Student: The target is a bacterial ABM domain-containing protein: MTGNASANAPVQVLLAGRTASLIRLTCKPGLRPALLDVLNNYLDRLGEEPGTELFTLSIDPDNDDLVWMYEVFANEDAQREHMQAPAVGEMLSLMQELLDGPPAVLRMMPLRLSLQETVLSDEFEL
The starting minibinder is: DDDLELEGLSVEVEKFDSGGVEIYLIKVTAKIKGTDSTISVEFIVLKKNLKEGETTKFVVYYPSDNDLKIYVFEFTVTNIGAEEFEASIEQVR

Folding the sequences together gives this model.
Amino acid sequence: MTGNASANAPVQVLLAGRTASLIRLTCKPGLRPALLDVLNNYLDRLGEEPGTELFTLSIDPDNDDLVWMYEVFANEDAQREHMQAPAVGEMLSLMQELLDGPPAVLRMMPLRLSLQETVLSDEFEL
Amino acid sequence: DDDLELEGLSVEVEKFDSGGVEIYLIKVTAKIKGTDSTISVEFIVLKKNLKEGETTKFVVYYPSDNDLKIYVFEFTVTNIGAEEFEASIEQVR
């Protein structure tokens, strides 16, 4: 390590050709912890979908019934394969009784990812 | 407010089988009246949850300018077939 700061520049990835989805989940009141358990169990299986290249899971800070997800796929075929993945089917089936309405998906064409190298290593203590 | 009004509202449905779970991806598209801009949003509905005559309300947050626009649609299943279904969609806000 050099000096008082990381010597490594952020990883820069041009995402042309990828697809992305922003997903909003609305759960029934009080059931967000159960929904998050379902989602975390799905994420443990993300290795089954190498074409699902990025997946973030967020809770809404102002609405206790909302969960947000942002996903990036290698291409449109990978996005279609995601929709066919057994883990996704299981996740969707388990969440139905927890949701107050269907998942809403907003498709996006991502352009660029910048990621600090420390996030890519075992140094997540930051 | 004709600049914010939608026209050409349409719905397309794509079916997926995800490990034995039958899923419909419902794509709603519309043109923002008076512009070349379109909106496109997708919703995920399991086949086992479809019911003829039932209406589901969808709230859409769509990026526009420096803010998110909120659209509300009602989606009504009108006919359920063996391999597909028919539905209508209506903007209500």

Tutor: None of these binders has been made or tested; structures and binding effects alike are predictions.

Student: If the binder's Glu14 went to His and Phe16 to Tyr, would binding suffer?

Tutor: No, it is predicted to hold about steady. On the first strand, His14 gives up the salt bridge to the target's Arg80. Tyr16 still rests against the target's Arg80 and Met83, though no longer Gln84. The starting design remains our reference, the best so far.

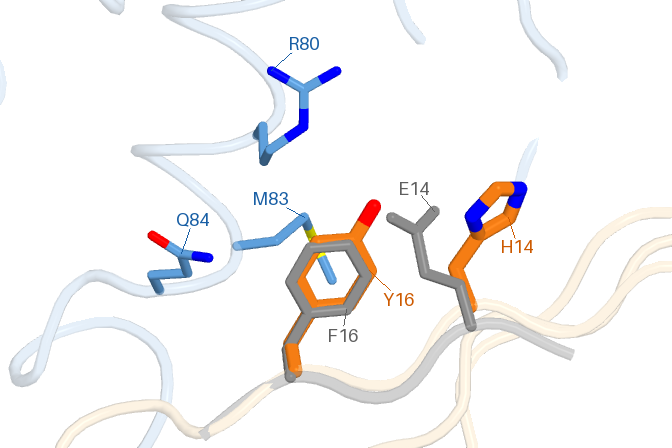
Glu14 to His and Phe16 to Tyr, with old side chains gray, new ones orange, and the target's Arg80, Met83 and Gln84 blue. These views use one predicted model apiece and draw its polar contacts as dashes; the description keeps to bonds found in a majority of the models.

Student: Would a mutant with Lys27 to Trp and Glu42 to Trp beat the reference?

Tutor: Probably not; it is predicted to fall far short. Lys27 has no steady target contact, but Glu42, on the third strand, pairs backbones with the target's Val105 and forms a salt bridge with its Arg107. Tryptophan removes that charge and adds bulk, which may matter, though the mutant has no reliable pose to inspect.

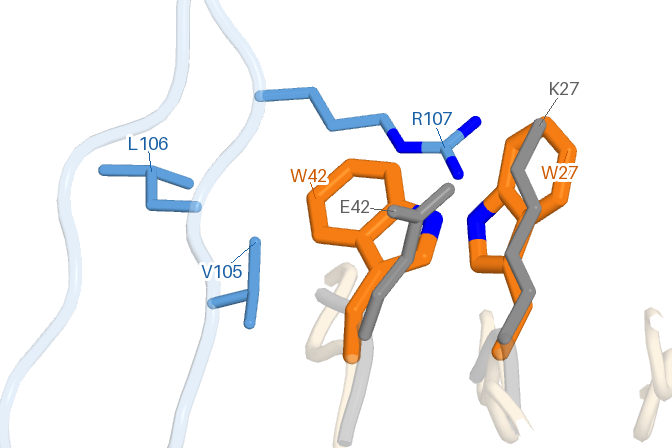
Glu42 to Trp and Lys27 to Trp, with the target's Val105, Leu106 and Arg107.

Student: Are Leu50 to Ala and Val59 to Glu tolerated without loss of affinity?

Tutor: No, predicted affinity drops. Loop position 50 has no steady target contact either way. On the fourth strand, Val59's backbone hydrogen bonds to the target's Arg24, and Glu59 here loses that bond. Either replacement could have shifted the strand.

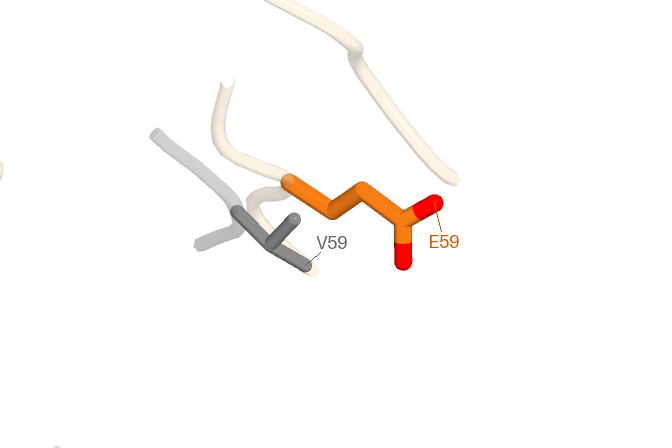
Val59 to Glu, with the old binder laid onto the new pose.

Student: Is binding worse or better with Ser18 to Ala and Val59 to Glu?

Tutor: Better, as modelled, and both carry into the new reference. On the first strand, Ala18 loses serine's hydrogen bond to the backbone of the target's Met83 but still touches its Gln84. Glu59 keeps the bond to the target's Arg24 this time, while the binder's Phe58 leaves the target's Pro102. These contacts don't explain the gain.

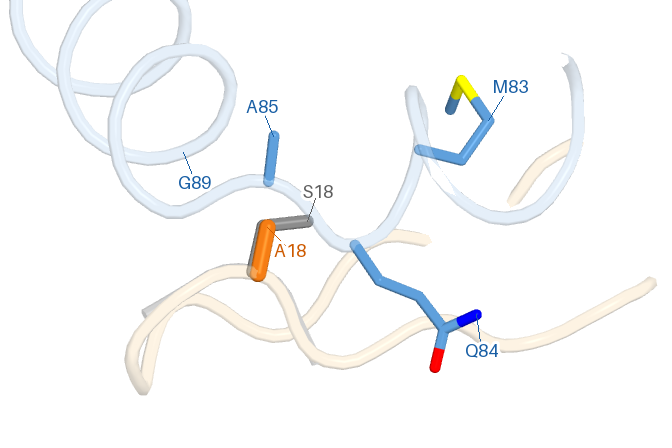
Ser18 to Ala, with the target's Met83, Gln84, Ala85 and Gly89.

Student: Would Ala18 to Val with Glu59 to Arg outcompete the reference?

Tutor: No, it would plausibly lose by a wide margin, and no dependable pose emerges. Branched valine may fit poorly where alanine meets the target's Gln84, or Arg59 may bring positive charge too near the target's Arg24.

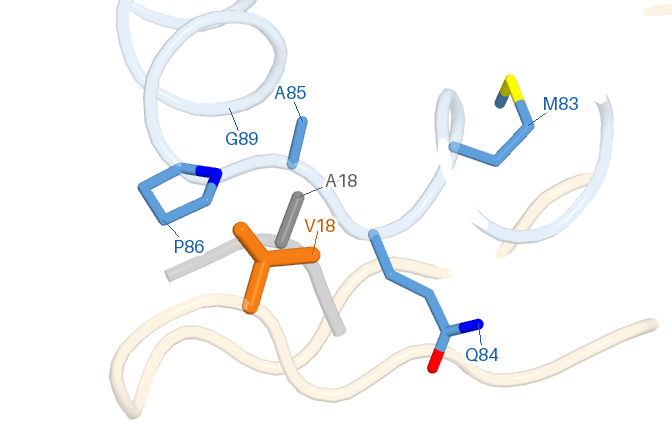
Ala18 to Val, laid onto the reference pose, with the target's Met83, Gln84 and Gly89.

Student: Choose a label for Phe16 to Val with Leu46 to Met: beneficial, detrimental or neutral.

Tutor: Strongly detrimental, by prediction. Phe16 covers the target's Arg80, Met83 and Gln84, while Leu46, in a loop, lies against its Leu92 and Gln96. Valine is much smaller than the ring and methionine more flexible than leucine, so both patches may loosen, but the mutant's placement is uncertain.

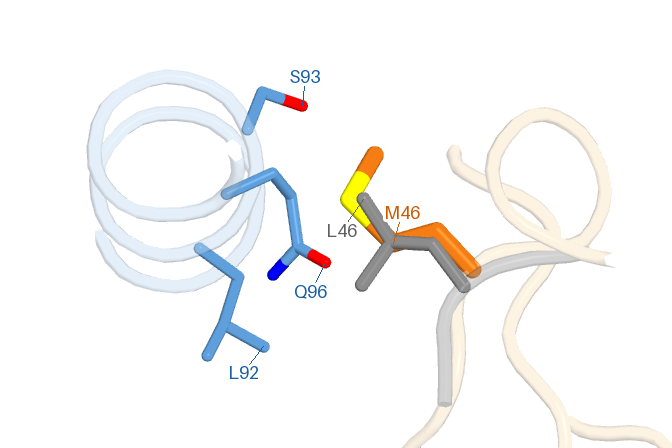
Leu46 to Met, laid onto the reference pose, with the target's Leu92, Ser93 and Gln96.

Student: If Leu46 went to Phe and Thr56 to Ile, would binding suffer?

Tutor: Yes, predicted binding suffers badly, leaving no trustworthy pose. A ring may be too large for leucine's spot against the target's Leu92 and Gln96. Thr56, on the fourth strand, touches the target's Pro102, and isoleucine trades its hydroxyl for more hydrocarbon.

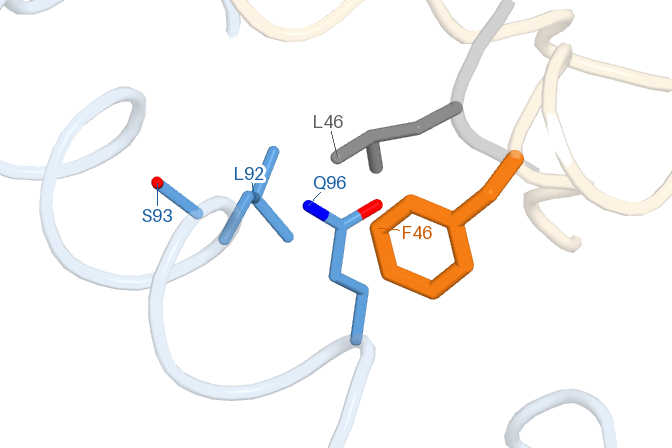
Leu46 to Phe, with the target's Leu92, Ser93 and Gln96.

Student: Would Leu46 to Phe with Glu90 to Thr beat the reference?

Tutor: Probably not; the prediction is far weaker, again without a settled pose. Glu90, on the sixth strand, has no steady target contact. Since both Phe46 mutants fare badly, I suspect the ring, though it never appears alone.

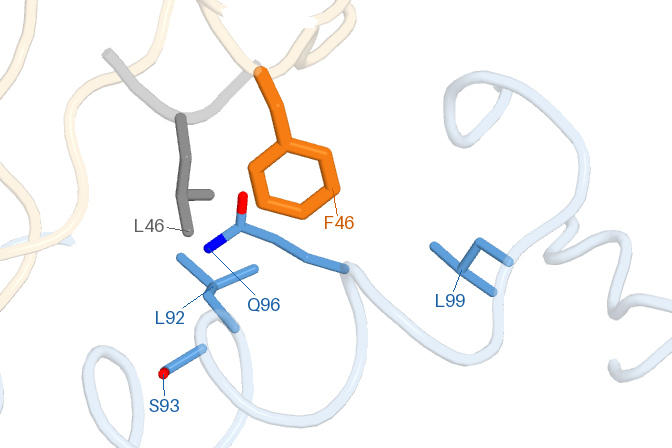
Leu46 to Phe, with the target's Leu92, Gln96 and Leu99.

Student: Are Ala18 to Ser and Ile44 to Val tolerated?

Tutor: No, much of the predicted affinity is lost, and the pose is unresolved. Ile44, on the third strand, pairs backbones with the target's Pro103 and nestles among its Met83, Leu92, Pro103 and Val105. Valine may underfill that hydrophobic patch. The starting design docks with Ser18, so suspicion leans toward Val44.

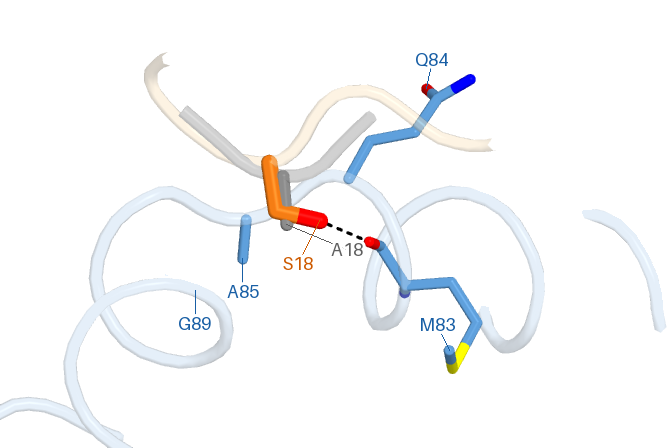
Ala18 to Ser, with the target's Met83, Gln84 and Gly89.

Student: Is binding worse or better with Ala18 to Gly and Ile23 to Val?

Tutor: Much worse, as computed, with no clear docking position. Each replacement trims a carbon: Ala18's methyl meets the target's Gln84, and Ile23, on the second strand, reaches its Leu92. Lost packing is a plausible cause, and glycine may also loosen the strand.

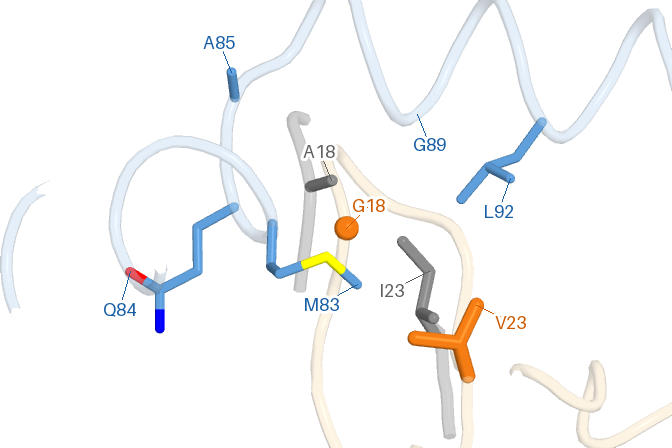
Ala18 to Gly and Ile23 to Val, with the target's Met83, Gln84 and Leu92.

Student: Would Phe16 to Met with Ala18 to Tyr outcompete the reference?

Tutor: No, it is expected to lose heavily. Methionine removes the flat ring lying on the target's Arg80, Met83 and Gln84, while tyrosine puts a large one where only a methyl meets Gln84. Either could spoil the fit, but there is no credible pose to check.

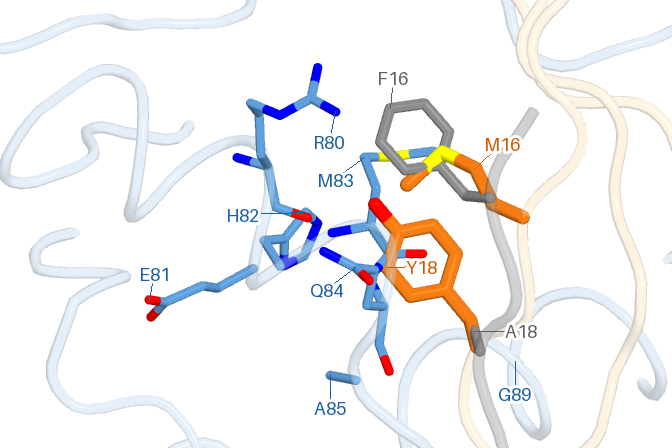
Ala18 to Tyr and Phe16 to Met, laid onto the reference pose, with the target's Arg80, Met83 and Gln84.

Student: Which label fits Glu42 to Asn with Leu46 to Ala?

Tutor: Detrimental, and severely so in the prediction, which yields no firm pose. Asparagine is shorter than glutamate and offers no charge to the target's Arg107. Alanine removes most of the side chain that meets the target's Leu92 and Gln96. Both losses could contribute.

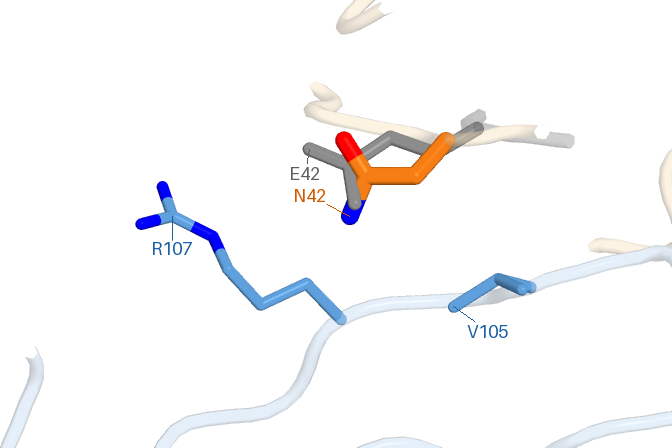
Glu42 to Asn, with the target's Val105 and Arg107.

Student: If Asp17 went to Asn and Lys47 to Pro, would binding suffer?

Tutor: No, predicted binding improves greatly, and both join the reference. Asp17, on the first strand, only grazes the target's Gln84, and neither Asn17 nor position 47 holds a steady contact. Elsewhere, the binder's Val21 gains the target's Ser93, Val45 gains Pro102, and Phe43 moves from Pro102 to Ala104. The binder's Phe16 and Ala18 lose their packing on the target's Arg80 and Gln84, respectively. Proline may stiffen the loop after Leu46, though the credit belongs to the pair.

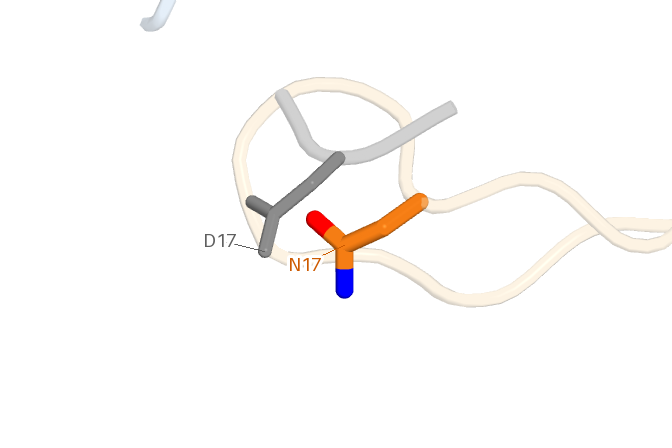
Asp17 to Asn, with no target residue near enough to draw.

Student: Would Gly19 to Gln with Phe58 to Tyr beat the reference?

Tutor: Probably not; it is predicted to fall short. Gly19, in a loop, only brushes the target, whereas Gln19 hydrogen bonds to the backbone of the target's Gln84 and touches its Pro86 and Gly89. Tyr58 keeps phenylalanine's contacts with the target's Arg24, Ala104 and Leu106, while the binder's Phe16 loses Gln84. The contacts give no clear cause, but an added hydrogen bond evidently guarantees nothing.

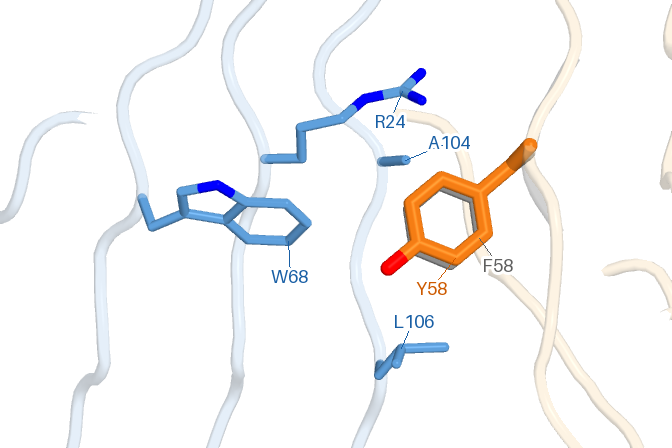
Phe58 to Tyr, with the target's Arg24, Trp68, Ala104 and Leu106.

Student: Are Asn49 to Gln and Phe58 to Leu tolerated?

Tutor: No, computed affinity falls sharply. Loop residue Asn49 hydrogen bonds to the backbone of the target's Gln96 and Leu99. Gln49 keeps those bonds and adds one to Gly101, but stops packing against Gln96. Leu58 touches the same target residues as Phe58. With so much retained, the drop is hard to explain; perhaps leucine covers less surface.

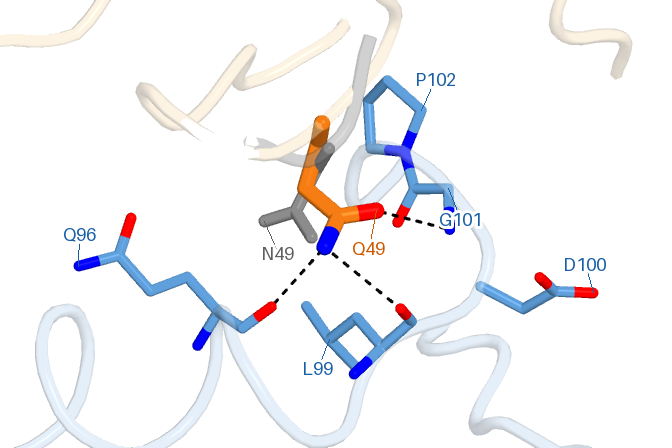
Asn49 to Gln, with the target's Gln96, Leu99 and Gly101.

Student: Is binding worse or better with Asn49 to Asp and Thr56 to Ile?

Tutor: Far worse in the prediction, with no convincing pose. Aspartate's side chain cannot donate hydrogen bonds to backbone carbonyls, which may matter beside the target's Gln96 and Leu99. However, Ile56, at the contact with the target's Pro102, now appears in two poor mutants and could also be responsible.

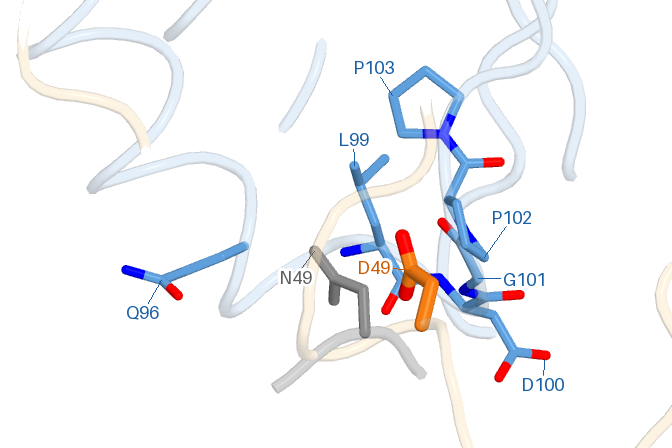
Asn49 to Asp, laid onto the reference pose, with the target's Gln96, Leu99 and Gly101.

Student: Would Ser40 to Pro with Leu50 to Ala outcompete the reference?

Tutor: No, it would plausibly lose badly. Ser40 only skims the target's Leu106, but proline makes no steady contact and could distort the third strand. In this reference Leu50 lies against the target's Pro102, and alanine loses that contact. The binder's Asn49 also loses its bond to the target's Gln96, suggesting a disturbed loop.

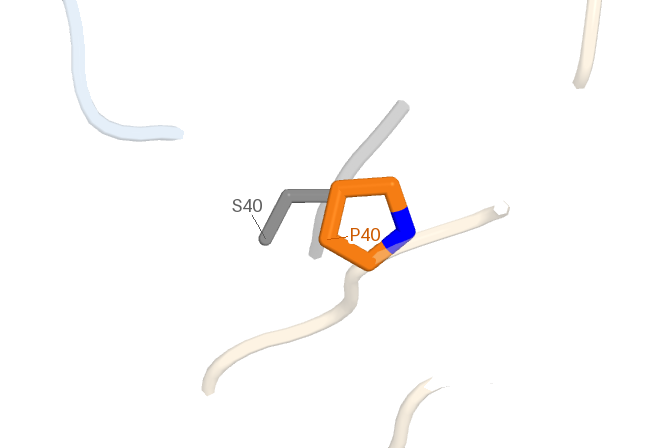
Ser40 to Pro, with no target residue near enough to draw.

Student: Which label fits Glu14 to Gln with Leu25 to Met?

Tutor: Neutral, as predicted, so the reference stays. Gln14 gives up the salt bridge to the target's Arg80, as His14 does, again with little net effect. On the second strand, Leu25 grazes the target's Met83 and Met25 grazes its Arg107. Both positions seem peripheral.

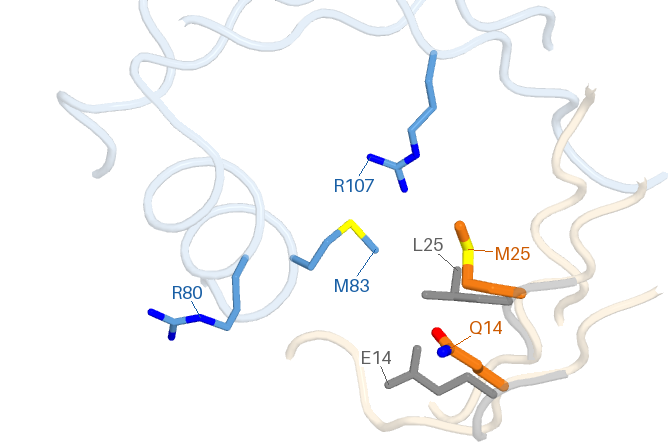
Leu25 to Met and Glu14 to Gln, with the target's Arg80, Met83 and Arg107.

Student: If Ala18 went to Asp and Gly19 to Val, would binding suffer?

Tutor: No, it is expected to stay about level. In this reference Ala18 hardly touches the target, and Asp18 only brushes its Gln84. Val19 settles against the target's Gln84 and Gly89, while the binder's Phe16 loses Gln84, so the changes may offset each other.

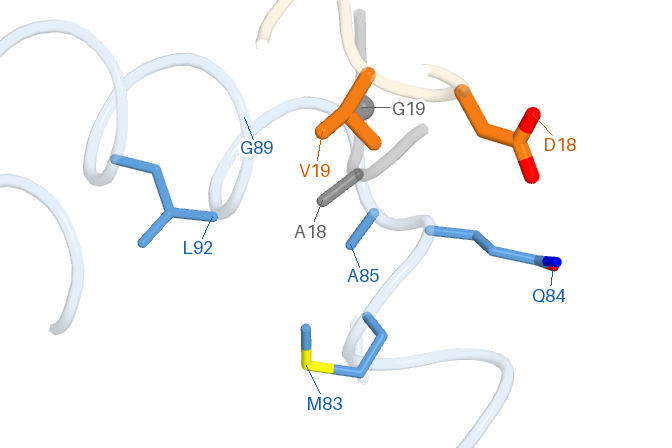
Gly19 to Val and Ala18 to Asp, with the target's Met83, Gln84 and Gly89.

Student: Which design comes out best overall?

Tutor: The one carrying Asp17 to Asn, Ser18 to Ala, Lys47 to Pro and Val59 to Glu. It is predicted to bind far better than the start, with a confidently modelled interface.
Its sequence is: DDDLELEGLSVEVEKFNAGGVEIYLIKVTAKIKGTDSTISVEFIVLPKNLKEGETTKFEVYYPSDNDLKIYVFEFTVTNIGAEEFEASIEQVR

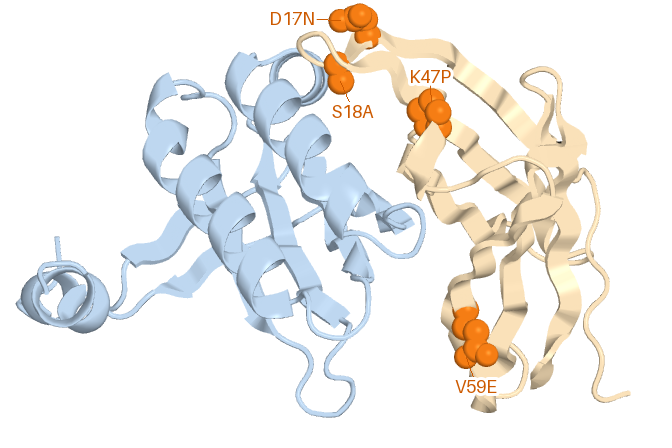
The final complex, with the target pale blue, the binder pale orange, and side chains that differ from the start as orange spheres.

Student: What does this target want from a binder?

Tutor: The predictions favor a strand that pairs with the target's backbone at Pro103 and Val105, here through the binder's Ile44 and Glu42, with the glutamate's charge meeting the target's Arg107. They favor full-sized aliphatic side chains at binder positions 23, 44 and 46, against the target's Leu92, Val105 and Gln96. Aromatic rings suit binder position 16, over the target's Met83, and position 58, where phenylalanine covers its Arg24, Ala104 and Leu106.

In the binder's loop, the favored arrangement has Pro47, Lys48 pairing with the target's Glu97, Asn49 bonding to the target's backbone, and Leu50 joining Thr56 against its Pro102. Binder positions 14 and 25 look forgiving, as do 18 and 19 in some combinations.

Because replacements come in pairs, individual blame remains an inference. Still, the predictions argue against shrinking the hydrophobic contacts, putting a ring at 46 or isoleucine at 56, removing the charge at 42, replacing Asn49, or placing proline within the pairing strand.